User: The target is the HIT domain of Arabidopsis thaliana FHIT, a bifunctional bis(5'-adenosyl)-triphosphatase/adenylylsulfatase.

Target sequence: SYAFGPYKIDPREVFYATPLSYAMVNLRPLLPAHVLVCPRRLVPRFTDLTADETSDLWLTAQKVGSKLETFHNASSLTLAIQDGPQAGQTVPHVHIHILPRKGGDFEK

Starting nanobody, numbered sequentially: EVQLVESGGGLVQPGRSLTLSCAASGFTSSIFIPGWYRQAPGKQRELVAAIIGGNTDYADSVKGRFTISRDNAKNSIYLQMNSLRPEDTALYYCAAIERFSLDLYWGQGTQVTVSS

This is the structural model for those sequences.
Amino acid sequence: SYAFGPYKIDPREVFYATPLSYAMVNLRPLLPAHVLVCPRRLVPRFTDLTADETSDLWLTAQKVGSKLETFHNASSLTLAIQDGPQAGQTVPHVHIHILPRKGGDFEK
Amino acid sequence: EVQLVESGGGLVQPGRSLTLSCAASGFTSSIFIPGWYRQAPGKQRELVAAIIGGNTDYADSVKGRFTISRDNAKNSIYLQMNSLRPEDTALYYCAAIERFSLDLYWGQGTQVTVSS
Repeated sequence: SYAFGPYKIDPREVFYATPLSYAMVNLRPLLPAHVLVCPRRLVPRFTDLTADETSDLWLTAQKVGSKLETFHNASSLTLAIQDGPQAGQTVPHVHIHILPRKGGDFEK
Repeated sequence: EVQLVESGGGLVQPGRSLTLSCAASGFTSSIFIPGWYRQAPGKQRELVAAIIGGNTDYADSVKGRFTISRDNAKNSIYLQMNSLRPEDTALYYCAAIERFSLDLYWGQGTQVTVSS
């Protein structure tokens, strides 16, 4: 099973995983194909990740982002961490937001 | 081996409807993202519709006219195309990203021609 802060994630929402990280669909996406990459360990803040966890997390995000960008025929990616409540983090578990981007996508 | 086999293409008059079907087989794990692409002569292949985590994504040019669906029991992916226009003329491809591997698979395509 996979934890996301205090929540347990339905395994069907997880579509990729490594020994240290997992990727899941976003239930409330900002844009189509808005997904999340998380460490498997429940780690609230980015600075509390180990070096191995940090490396694995970003390499996972790189791979997942590349596949989604290609699939959605997009030309750009947004990859972002909101780290801490004042940055808009609402679930206390590190997660990288991945959004494939196209021109004009937020004008809708 | 993984196979995606499209059917249902043909020649239709503007304003009519077609349903495209895609039979999927040979996946080691499940399909993560099923989708339909199209390629018109001289143009790049473009995403028409996809299902991601229970949500759908449509190209702007087909919103309100096309509907993607899937039937997991039949391992099938569908594209209902209503109010067809000449601009919808293209070779339509079924595509899927496999869960966990993230490998992208393509069908051979089915031709849709919308003409008087």

Model: All structures and outcomes here are computed predictions, with no experimental check.

User: What does G53S/N55S/R99K do to the nanobody?

Model: The prediction is essentially unchanged, so the start remains the working design. In CDR2, S53 adds a hydrogen bond to target E13, while S55 only grazes target P29. In CDR3, K99 bonds to the target backbone at R12 instead of P11 and V14. Gains and losses may cancel.

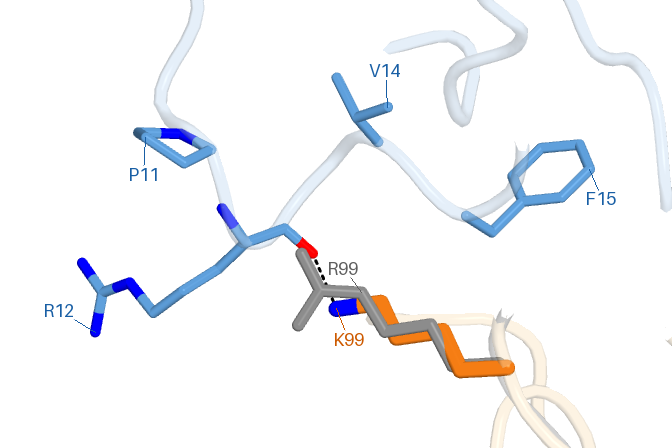
R99K near target P11, R12, V14 and F15, with the old side chain gray, the new orange and the target's residues blue. Only one of the repeated predictions is pictured each time, with dashes for its possible hydrogen bonds; some don't hold up in repeat predictions, and the text doesn't count them.

User: And I33S, in CDR1?

Model: This swap is predicted to stabilize the complex and enters the working design. Serine touches target F71 as isoleucine did. Binder D57 gains a salt bridge to target K102, while binder D60 loses one to target K108. The smaller residue may let its neighbors settle more comfortably.

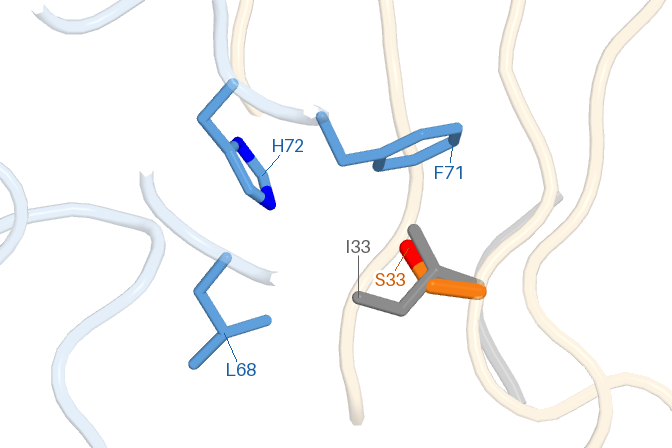
I33S beside target L68, F71 and H72.

User: How does F100L fare?

Model: It is a poorer predicted binder and is dropped. Leucine keeps the backbone hydrogen bond with target F15 but loses the ring's packing against target F15 and Y16, suggesting that this aromatic patch prefers a broad, flat partner.

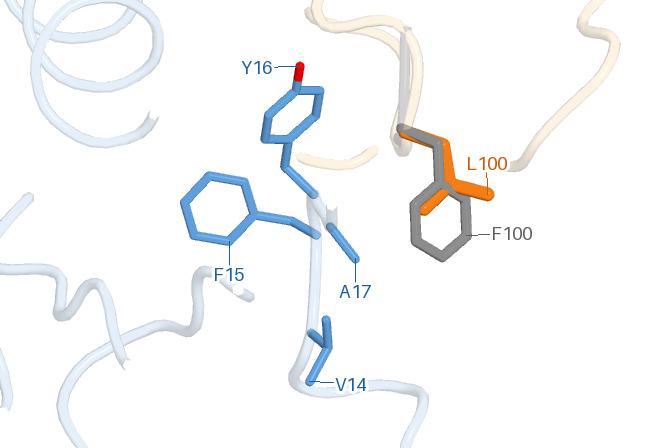
F100L beside target V14, F15 and Y16.

User: What about S33Y/I52N/R99Y?

Model: It comes out far behind in the prediction. In the working design, S33 touches target F71, I52 lies against target A33 and H72, and R99 bonds to the target backbone. The variant cannot be placed reliably, so contacts cannot show which swap is responsible.

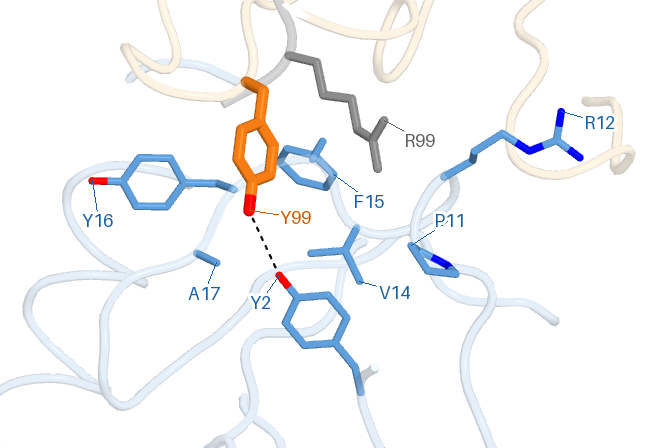
R99Y with target P11, R12, V14 and F15.

User: And F32L/D57T/R99K?

Model: The modelled interface deteriorates slightly, so the working design stands. Binder L32 keeps target F15 but loses V25, and K99 again bonds to the backbone of target R12. T57 still bonds to target H72 but gives up target P32 and the K102 salt bridge. The missing charge may matter, though that swap is not tested alone.

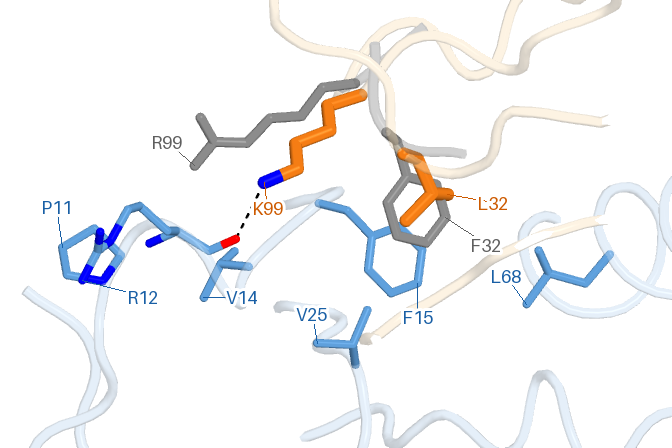
R99K and F32L near target R12, F15 and V25.

User: What happens with F32V?

Model: It comes out about level and is not kept. Valine touches target F15 without reaching V25, while binder S33 gains a hydrogen bond to target H72. A ring seems dispensable at binder position 32.

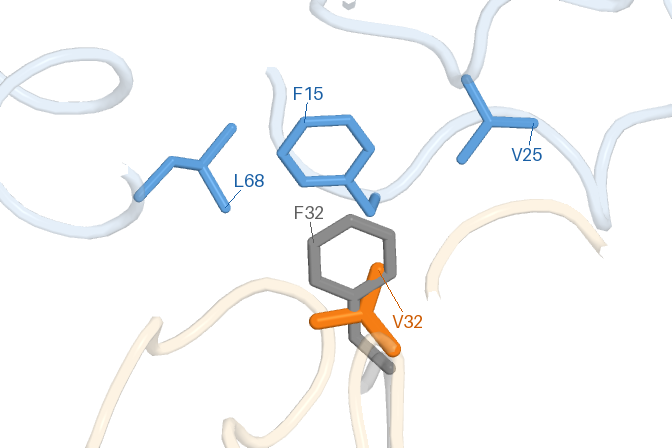
F32V beside target F15, V25 and L68.

User: How about G53I/A95M/F100Y?

Model: This variant is predicted to bind much more weakly. I53 rests on target V25, which glycine only brushed, and M95 meets target F71 as alanine did. Y100 keeps target F15 but loses Y16, and binder D57 loses its bond to target H72. Added bulk may disturb the fit, but no single swap can be blamed.

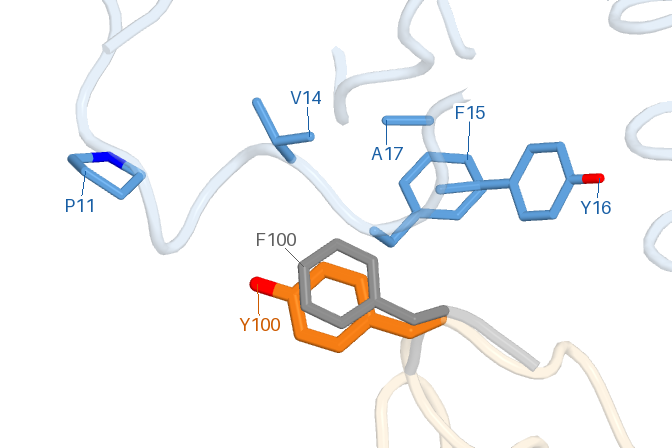
F100Y beside target V14, F15 and Y16.

User: What does F32L/R99K/S101T do?

Model: The modelled interface improves slightly, and all three swaps join the working design. L32 keeps target F15 but loses V25, K99 trades bonds to target P11 and V14 for one to R12, and binder S33 bonds to target H72. Neither serine nor threonine at 101 holds a lasting contact. The contacts do not clearly explain the small gain.

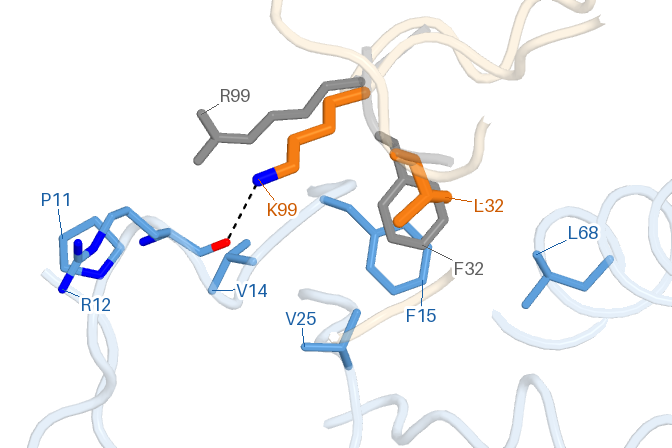
R99K and F32L with target P11, R12, V14, F15 and V25.

User: And I52N by itself?

Model: It is predicted to destabilize the complex greatly. Asparagine keeps target A33 but loses H72, and hydrogen bonds from binder S33 to target H72 and binder Y37 to target T70 disappear. A polar amide probably suits this largely nonpolar spot badly, which may also have hurt the earlier step containing it.

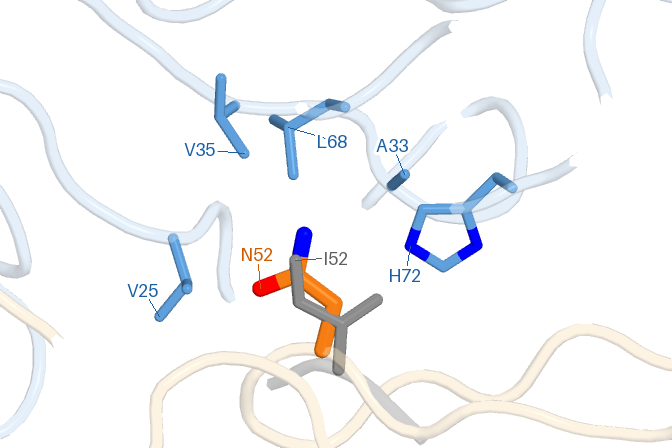
I52N among target V25, A33, V35, L68 and H72.

User: What about I52R/N55S/F100G?

Model: That is a far poorer predicted binder, with no dependable placement on the target. It replaces I52, which meets target A33 and H72, N55, which meets target P29, and F100, which covers target V14 through Y16. Burying a charge and removing a ring are both plausible costs, but this step cannot separate them.

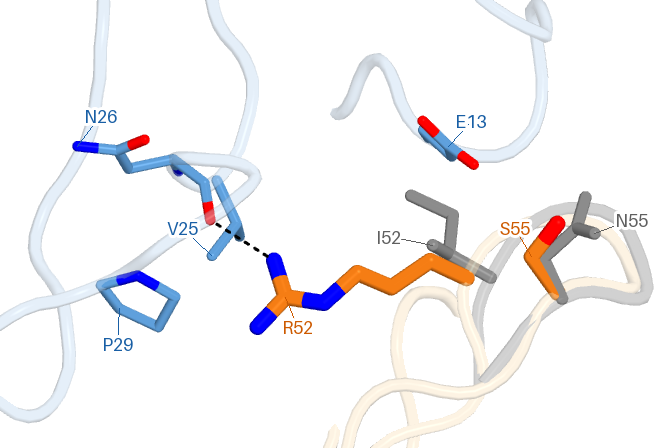
I52R and N55S near target E13, V25, N26 and P29, with the earlier binder overlaid on the variant's pose.

User: How does I52M compare?

Model: It comes out behind in the prediction, so I52 stays. Methionine keeps target A33 and reaches F15 and L68, but leaves H72, which also loses its bond from binder S33. Being hydrophobic appears insufficient here; isoleucine's branched shape may matter too.

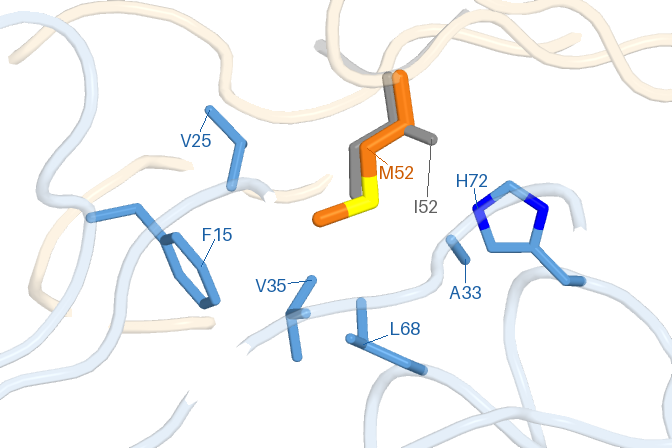
I52M among target F15, A33, L68 and H72.

User: And S33W/D57I/I97Y?

Model: The modelled interface deteriorates sharply. W33 spreads across target F15, K67, L68 and F71, and Y97 adds bonds to the backbone of target K67 and F71. However, the hydrogen bonds to target H72 and the salt bridge to K102 vanish, the nanobody shifts, and its Y37 no longer lies against target F71. The large rings may crowd that helix.

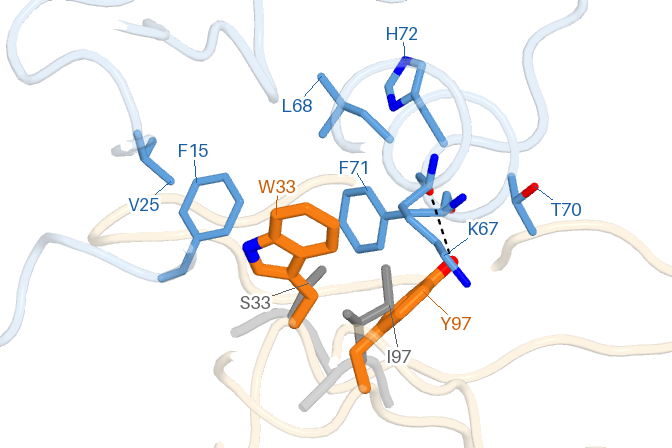
S33W and I97Y near target F15, K67, L68, F71 and H72.

User: What does F100L do in the current working design?

Model: Again it is predicted to bind more weakly, and F100 stays. Leucine holds both the backbone bond and packing with target F15, but loses V14 and Y16. This supports the idea that the ring's wider coverage matters.

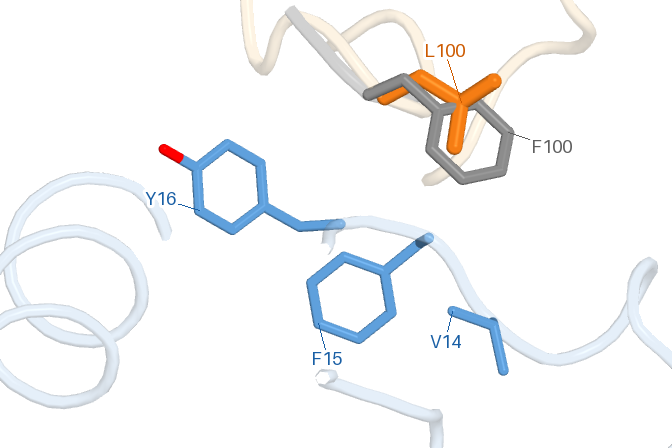
F100L against target V14, F15 and Y16.

User: And N55F?

Model: It is predicted to bind slightly more tightly and is kept. Asparagine touched target P29, whereas phenylalanine covers both L27 and P29, probably burying more of this loop's nonpolar surface.

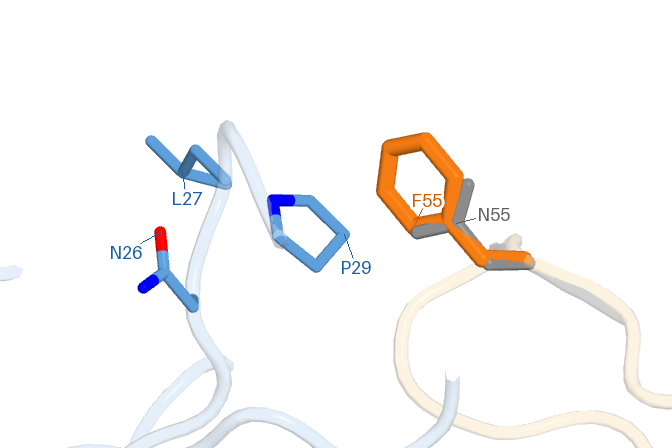
N55F beside target N26, L27 and P29.

User: Which design is best overall, and what does this target want?

Model: The best carries F32L/I33S/N55F/R99K/S101T and is a far better predicted binder than the start, with a confidently modelled interface.

Its sequence is: EVQLVESGGGLVQPGRSLTLSCAASGFTSSILSPGWYRQAPGKQRELVAAIIGGFTDYADSVKGRFTISRDNAKNSIYLQMNSLRPEDTALYYCAAIEKFTLDLYWGQGTQVTVSS

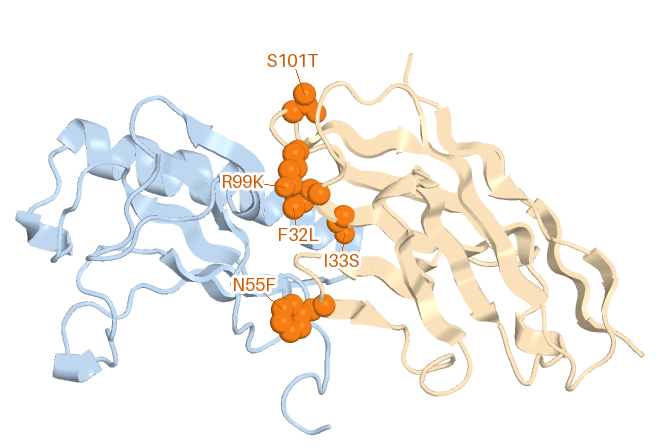
The whole final complex, target pale blue and binder pale orange, with side chains that differ from the start as orange spheres.

The predictions favor covering two target patches. Around target F15 and Y16, they favor phenylalanine at binder position 100, accompanied by L102, while position 32 accepts smaller hydrophobic residues and 99 accepts arginine or lysine. Around target F71 and H72, they favor a small serine at binder position 33 and isoleucine at 52, alongside binder Y37, L47, A95, I97 and L104. At the edges, phenylalanine at binder position 55 helps slightly, and aspartate at 57 probably helps by pairing with target K102.

They disfavor asparagine or methionine at 52, leucine at 100, and combinations that add bulk near target F71, even when the larger side chains make new contacts.